Client: The target is a MarR family transcriptional regulator from Haloarculaceae, possibly a single domain of it: MNEVDDSILEFFASQDESLVLSPALVWYNLHDQLELIDKSHETVARRMRKLSKRGLLEKVNDGKGYYALTQKGRDYLEGDLEADDLRLSDE

The starting minibinder is: NPPKVVRRTIDSAGETVDDALDKLSKELRKVLNVSHKRMISVIKRLDKRLDALGFDDDIKLSKNPEFEYNSKKGILTLWIDGHEIVVPVN

In silico complex, binder last:
């Protein structure tokens, strides 16, 4: 987990409704519009894959690269997770 | 005419694998004229190989990685902390 991960999760949580976003849209908003990160599009895509393996994001539509924030992701942002809860899944 | 083989050092000694891959993607962008989608695919191939070698994203590198792109063969080679990884760029 790093600062980019926190920025991604906070962006998903920024609305009351569940957002479904692609890595391209997340990157464009964090990098170009909000200027919160100085990381490449490729890095954001990579971090979103890792966040999905941790169960903090979930894939919404097979093969289309869409993600949504999970309840575990919301719990992380509120500080309600322990270290064991953040282990990467091999799946 | 650009050379058939381009070699670069990634200034990421003491930084994490995650930081090194970010810097690598930015340096590759200077060498490869490819779409973001293709670059994501290349980085994903490297990431899979690094995972198989036990490189966790948070591990700090001992040395600066190096990469070499052979444009004629369409292959990218990465040297990272004593390992050699070769992936296609297609």
């Amino acid at each position: 987990m790093n600062e980019v991960d926190d920025s991604i999760l906070e962006f998903f949580a920024s609305q009351d409704e569940s957002l479904v976003l692609s890595p391209a849209l997340v990157w464009y908003n964090l990098h170009d519009q909000l200027e919160l990160i100085d990381k490449s599009h490729e890095t954001v895509a990579r971090r979103m894959r890792k966040l999905s393996k941790r169960g903090l994001l979930e894939k919404v539509n097979d093969g289309k690269g869409y993600y949504a924030l999970t309840q575990k992701g919301r719990d992380y942002l509120e500080g309600d997770l322990e270290a064991d809860d953040l282990r990467l899944s091999d799946e | 005419n650009p050379p058939k083989v381009v070699r670069r050092t990634i200034d990421s000694a003491g930084e994490t694998v995650d930081d090194a891959l970010d810097k690598l993607s930015k340096e590759l962008r200077k060498v490869l004229n490819v779409s973001h989608k293709r670059m994501i695919s290349v980085i994903k191939r490297l990431d899979k190989r690094l995972d198989a070698l036990g490189f966790d994203d948070d591990i700090k590198l001992s040395k600066n990685p190096e990469f070499e792109y052979n444009s004629k063969k369409g292959i990218l080679t990465l040297w990272i902390d004593g390992h050699e990884i070769v992936v296609p760029v297609n």

Consultant: All structures and binding changes here are computed predictions, not laboratory measurements.

Client: What does Asp18Glu/His36Glu do to the binder?

Consultant: Asp18, in helix 1, hydrogen-bonds to target Asn2 and forms salt bridges with Arg46 and Arg47; His36, in helix 2, touches target His41 and Glu42. Predicted binding is reduced, so the starting design remains the parent. Glu18 keeps the arginines but loses Asn2, and Glu36 bonds only to His41. Either loss could matter.

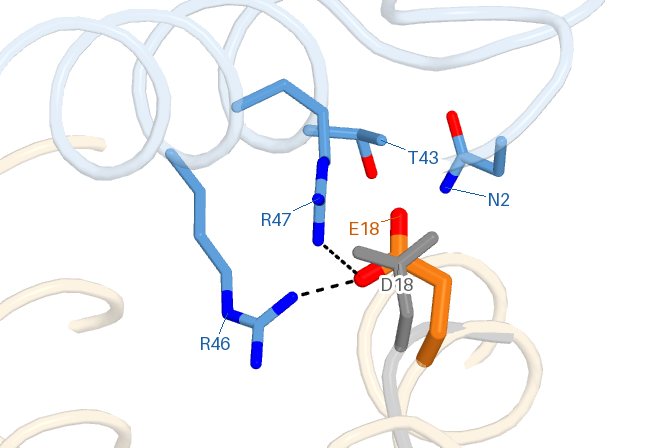
Asp18Glu near target Asn2, Thr43, Arg46 and Arg47, with the old side chain gray, the new orange and target residues blue. These views use one predicted model apiece and draw its polar contacts as dashes; the text follows the consensus of the predictions, so the two can differ.

Client: And Lys44Glu, in helix 2?

Consultant: Lys44 lies against target Arg49. Predicted binding is improved, and this mutant becomes the parent. Glu44 keeps the contact and adds a salt bridge, probably turning repulsion into attraction.

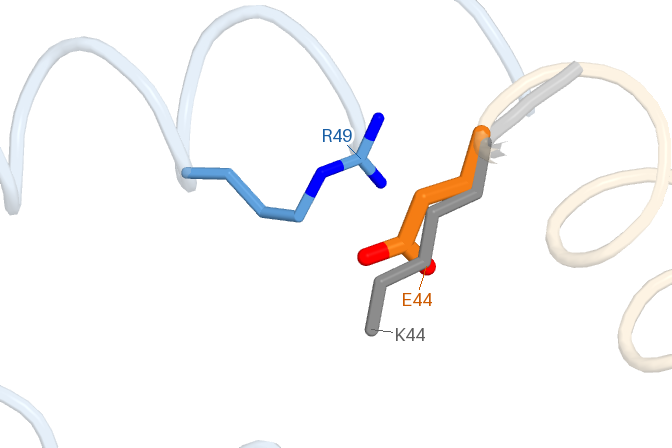
Lys44Glu beside target Arg49.

Client: What about Met39Arg/Asp57Glu?

Consultant: Met39, in helix 2, rests on target Glu42, while loop residue Asp57 pairs with target Arg46, Arg47 and Lys50. The predicted effect is negative. Arg39 gains a salt bridge to Glu42, but Glu57 trades Arg46 and Lys50 for target Arg54 and approaches target Asp5, which may repel it.

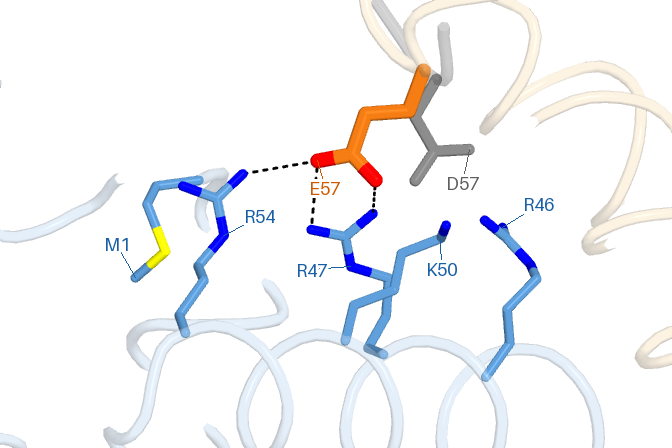
Asp57Glu among target Arg46, Arg47, Lys50 and Arg54.

Client: How does Lys26Glu fare?

Consultant: Lys26, in helix 1, hydrogen-bonds to the target's Asp38 backbone and touches Ser40. Predicted binding is reduced. Glu26 makes no lasting contact, plausibly because a carboxylate cannot donate that hydrogen bond.

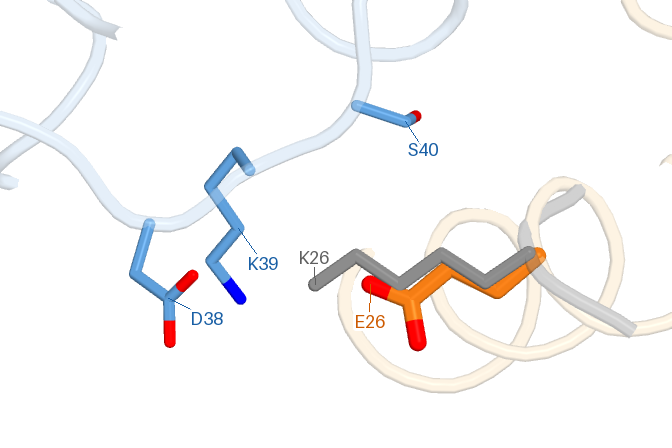
Lys26Glu near target Asp38, Lys39 and Ser40.

Client: What happens with Asp18Gln/Ile43Leu?

Consultant: Asp18 engages target Asn2, Arg46 and Arg47; Ile43, in helix 2, sits against target Glu42. The predicted effect is negative. Leu43 keeps its contact, but Gln18 offers the arginines only hydrogen bonds, and binder Asp19 loses target Lys39. The missing charge is a likely cause, though not isolated.

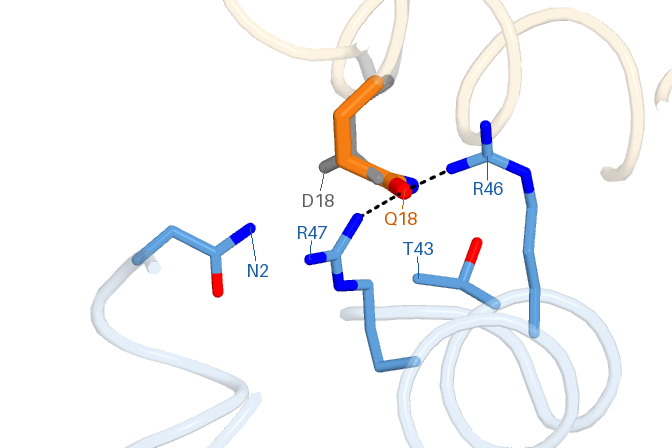
Asp18Gln near target Asn2, Arg46 and Arg47.

Client: And Asp47Gly, in helix 2?

Consultant: Asp47 lies against target Arg46 and pairs with Lys50. Predicted binding is greatly reduced. Gly47 has no stable contact; it removes an acid from a basic patch and may also loosen the helix.

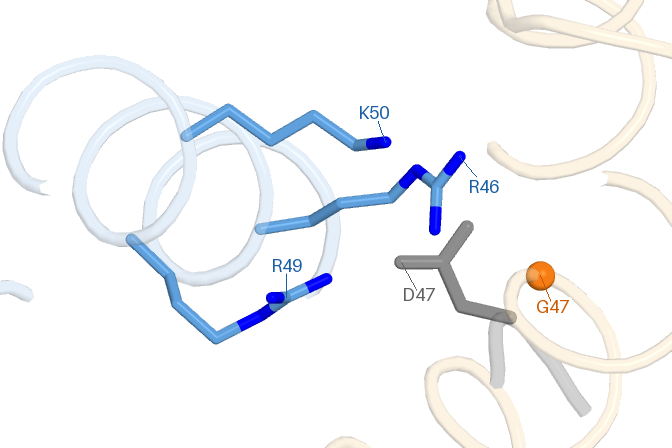
Asp47Gly facing target Arg46, Arg49 and Lys50.

Client: What does Glu44Phe/Asp47Arg do?

Consultant: Glu44 pairs with target Arg49, and Asp47 meets target Arg46 and Lys50. The predicted effect is strongly negative. No reliable bound arrangement emerges, so the new contacts are unknown. Losing both acids and adding a positive charge probably suits this basic surface poorly.

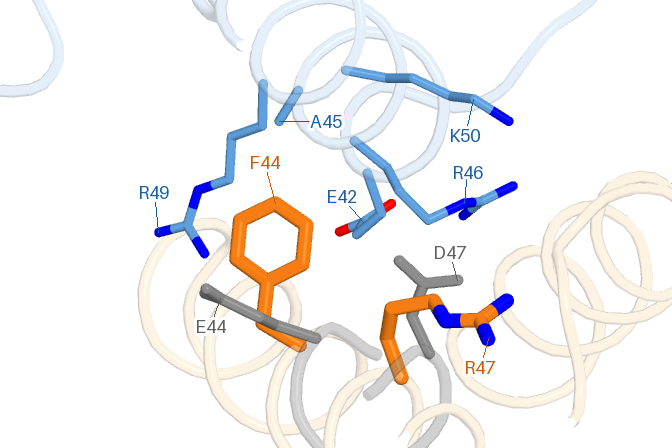
Glu44Phe/Asp47Arg with target Arg46, Arg49 and Lys50.

Client: How about Asp22Ser/Ile40Val?

Consultant: Asp22, in helix 1, touches target Lys39 and hydrogen-bonds to Ser40 and Thr43. Ile40, in helix 2, covers target His41, Glu42 and Ala45. Predicted binding is sharply reduced. Ser22 only grazes Thr43, Val40 loses Ala45, and binder Lys26 loses its contacts. Both replacements may be too short.

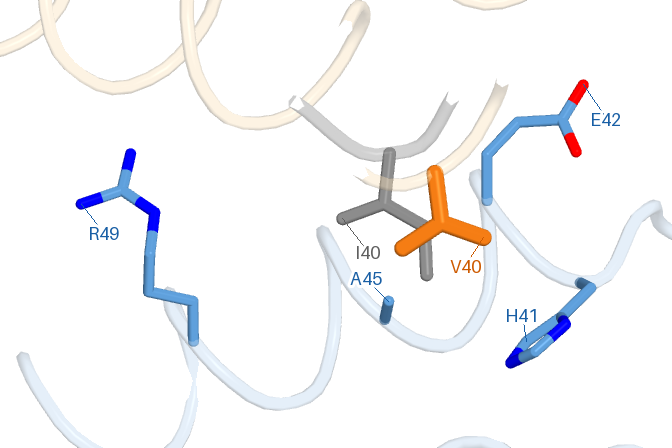
Ile40Val near target His41, Glu42 and Ala45.

Client: And Leu21Trp/Asp57Glu?

Consultant: Leu21, in helix 1, rests against target Arg46, which Asp57 also engages along with Arg47 and Lys50. The predicted effect is strongly negative. The binder cannot be placed with confidence, so contacts offer no explanation, though crowding around Arg46 is conceivable.

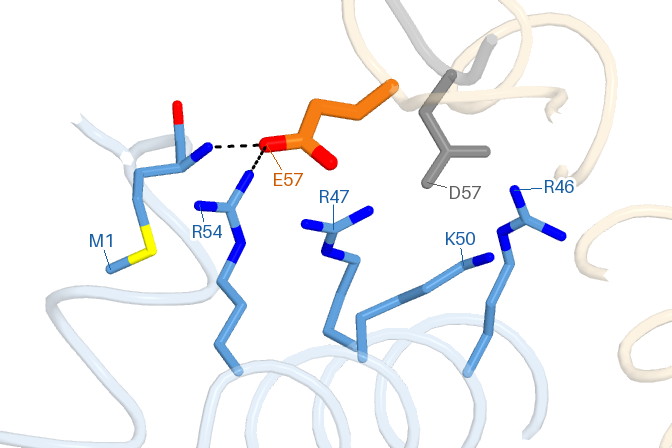
Asp57Glu with target Arg46, Arg47, Lys50 and Arg54.

Client: What comes of Ala13Lys/Ile43Phe?

Consultant: Ala13, in a loop, has no regular target partner; Ile43 touches target Glu42. Predicted binding is improved, and both mutations join the parent. Lys13 stays unengaged, Phe43 still touches Glu42, and binder Asp47 loses target Lys50. The ring may fill space better, but the contacts do not show which mutation helps.

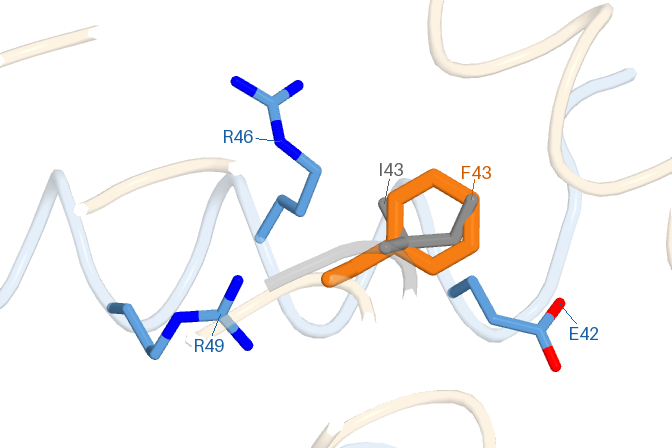
Ile43Phe near target Glu42, Arg46 and Arg49.

Client: What about Asp47Ser/Asp57Glu?

Consultant: Asp47 now pairs with target Arg46 and Arg49, and Asp57 with target Arg46, Arg47 and Lys50. Predicted binding is greatly reduced. Ser47 replaces its salt bridges with hydrogen bonds, and Glu57 retains only Arg47. Weaker charge pairing is the likely reason.

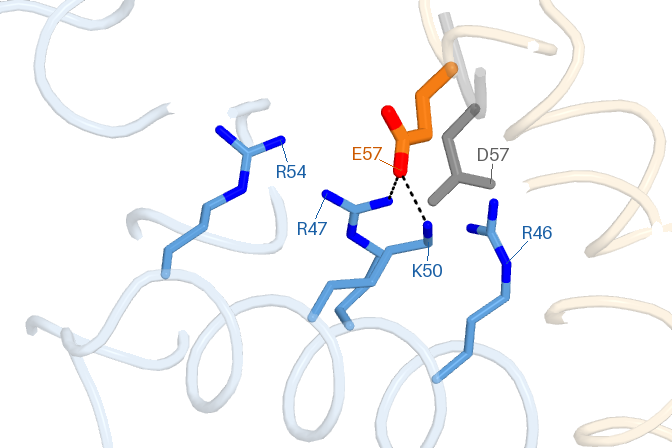
Asp57Glu beside target Arg46, Arg47, Lys50 and Arg54.

Client: And Asp22Asn/Arg29Asn, both in helix 1?

Consultant: Asp22 bonds to target Ser40 and Thr43, and Arg29 forms a salt bridge with target Glu42. Predicted binding is essentially unchanged, and the parent stays. Asn22 preserves the hydrogen bonds and Asn29 makes one to Glu42, suggesting that polar contact matters more than charge here.

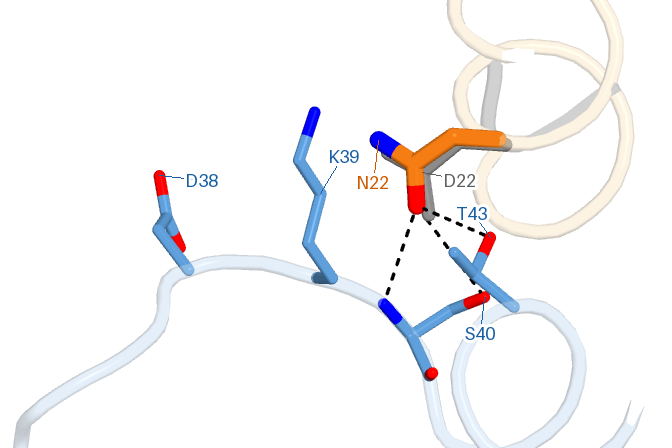
Asp22Asn near target Lys39, Ser40 and Thr43.

Client: What does Phe43Tyr do?

Consultant: Phe43 lies against target Glu42. The predicted effect is negative. Tyr43 also touches target Arg46 and binder Asp47 regains target Lys50, but binder Asp57 loses that lysine and binder His36 loses Glu42. Accommodating the hydroxyl may disturb its neighbours.

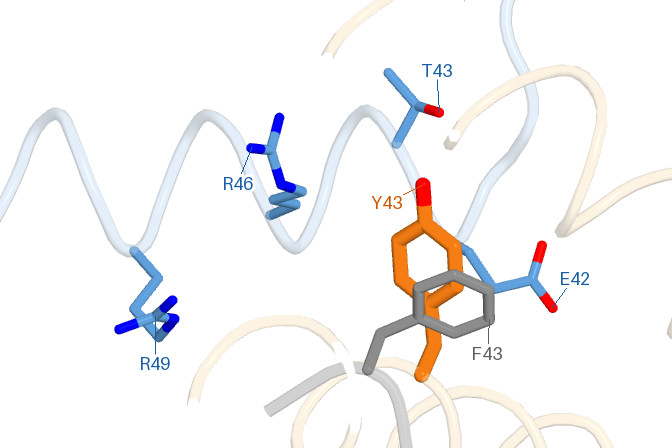
Phe43Tyr among target Glu42, Thr43, Arg46 and Arg49.

Client: How does Asp58Lys fare?

Consultant: Loop residue Asp58 has no persistent target contact. Predicted binding is reduced. Lys58 sits near target Arg87, and neighbouring Asp57 loses target Lys50, so repulsion may matter even at the interface's edge.

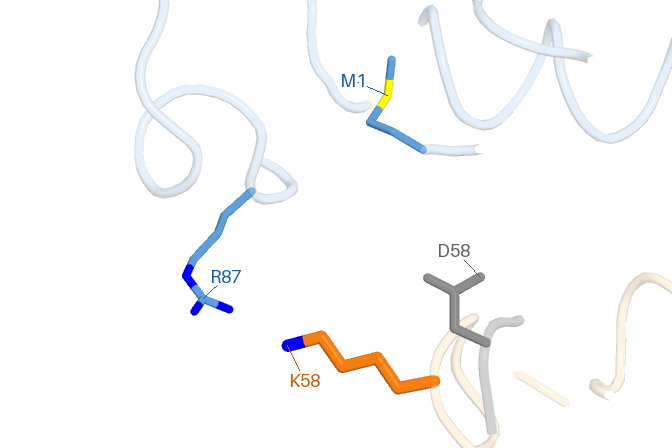
Asp58Lys with target Met1 and Arg87.

Client: And Lys48Asp/Asp51Glu, in helix 2?

Consultant: Lys48 has no settled partner, while Asp51 pairs with target Lys50. The predicted effect is positive, making this mutant the parent. Asp48 takes over salt bridging to target Arg49 from binder Glu44 and Asp47, and Glu51 reaches target Lys53. Added negative charge and longer reach could each contribute.

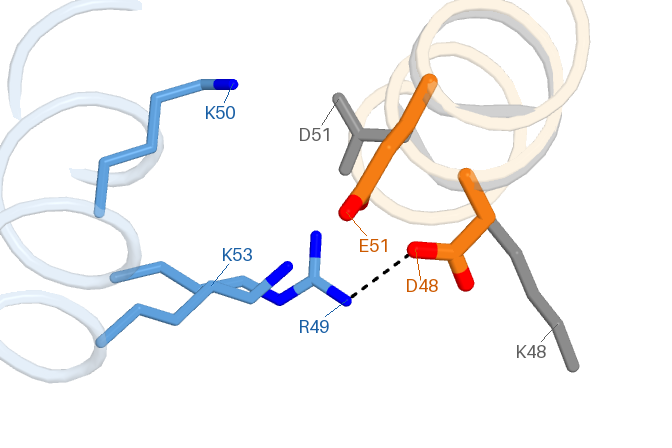
Lys48Asp/Asp51Glu facing target Arg49, Lys50 and Lys53.

Client: What happens with Met39Lys/Asp47Glu?

Consultant: Met39 touches target Glu42, and Asp47 pairs with target Arg46. Predicted binding is sharply reduced. The new lysine finds no stable partner, and Glu47 shifts its salt bridge to target Arg49. Lost packing, a displaced carboxylate or both may be responsible.

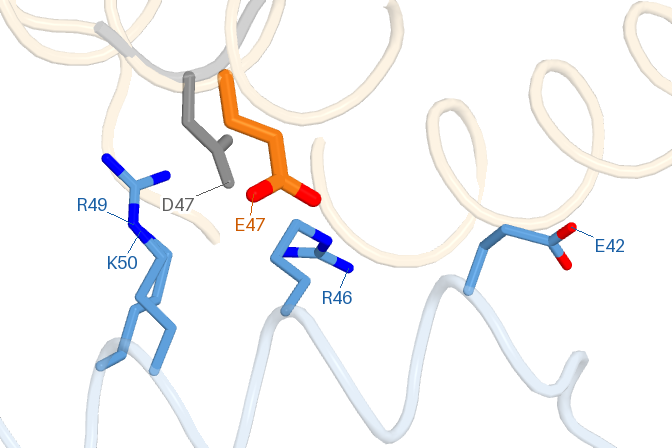
Asp47Glu near target Arg46, Arg49 and Lys50.

Client: How about Asp18Trp/Asp22His?

Consultant: Asp18 engages target Asn2, Arg46 and Arg47; Asp22 meets target Lys39, Ser40 and Thr43. The predicted effect is strongly negative. Trp18 spreads over target Val4, Lys39, Thr43 and Arg47, while His22 loses Ser40. Extra packing apparently cannot replace the lost polar interactions.

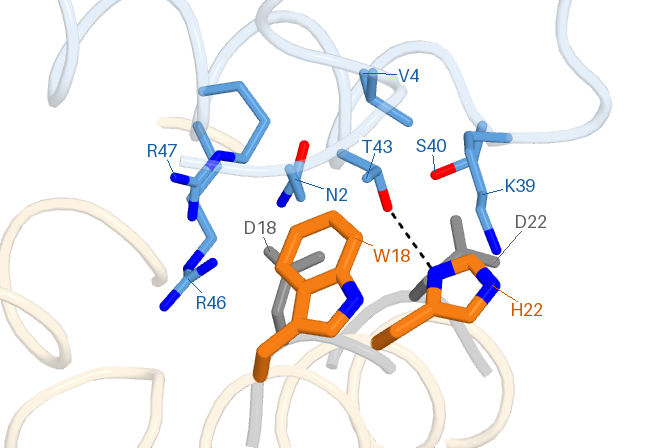
Asp18Trp/Asp22His among target Val4, Lys39, Ser40, Thr43, Arg46 and Arg47.

Client: And Leu21Phe?

Consultant: Leu21 rests on target Arg46. Predicted binding is reduced. Phe21 touches the same residue, so the contacts leave this unexplained; leucine may simply fit better.

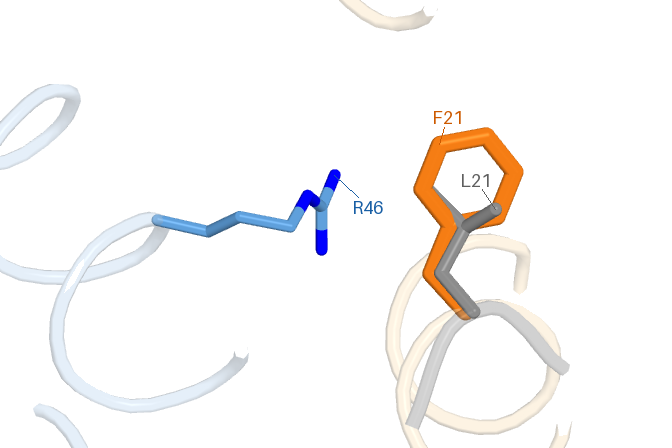
Leu21Phe beside target Arg46.

Client: What does Ile40Tyr do?

Consultant: Ile40 touches target His41 and Ala45. Predicted binding is roughly unchanged, so the mutation is not kept. Tyr40 adds target Pro23 and Glu42 and hydrogen-bonds to His41, but binder His36 loses its hydrogen bonds and binder Asp47 replaces Asp48 at target Arg49. Gains and losses may cancel.

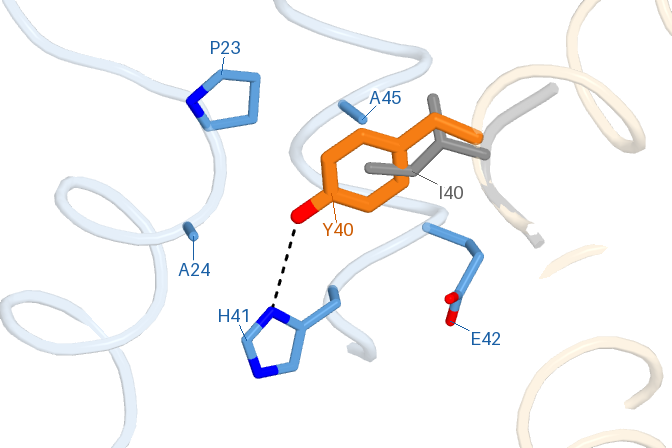
Ile40Tyr near target Pro23, His41, Glu42 and Ala45.

Client: Which design is best overall?

Consultant: The one carrying Ala13Lys/Ile43Phe/Lys44Glu/Lys48Asp/Asp51Glu, with predicted binding greatly improved over the start: NPPKVVRRTIDSKGETVDDALDKLSKELRKVLNVSHKRMISVFERLDDRLEALGFDDDIKLSKNPEFEYNSKKGILTLWIDGHEIVVPVN

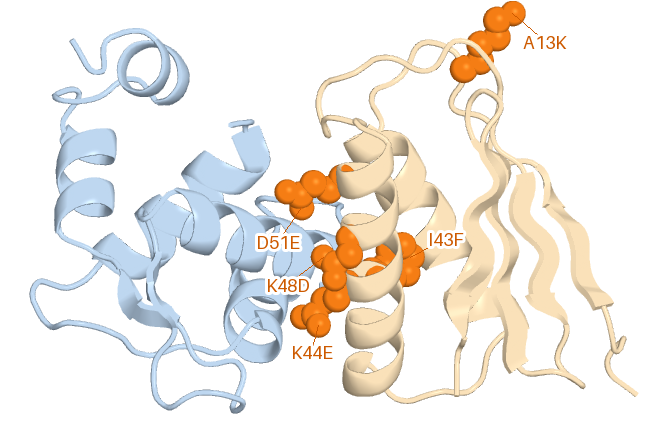
The final complex, with the target pale blue, the binder pale orange and side chains that differ from the start as orange spheres.

Client: What does this target want from a binder?

Consultant: The predictions favor acids facing the target's basic helix, from Arg46 to Lys53: aspartate at binder positions 18, 47 and 57, Glu44, and Asp48 with Glu51. Length seems to matter too, since mutants with glutamate at 18, 47 or 57 all fare worse, though each carries another mutation.

Around target Ser40, Glu42 and Thr43, they favor hydrogen bonding from binder Lys26, probably His36, and aspartate or asparagine at 22. For packing, they support Leu21, isoleucine or tyrosine at 40, and probably Met39 and Phe43.

They argue against removing the acid at 47, aromatic rings at 21, glutamate at 26, tyrosine at 43, and lysine at 44 or 58, close to the target's arginines.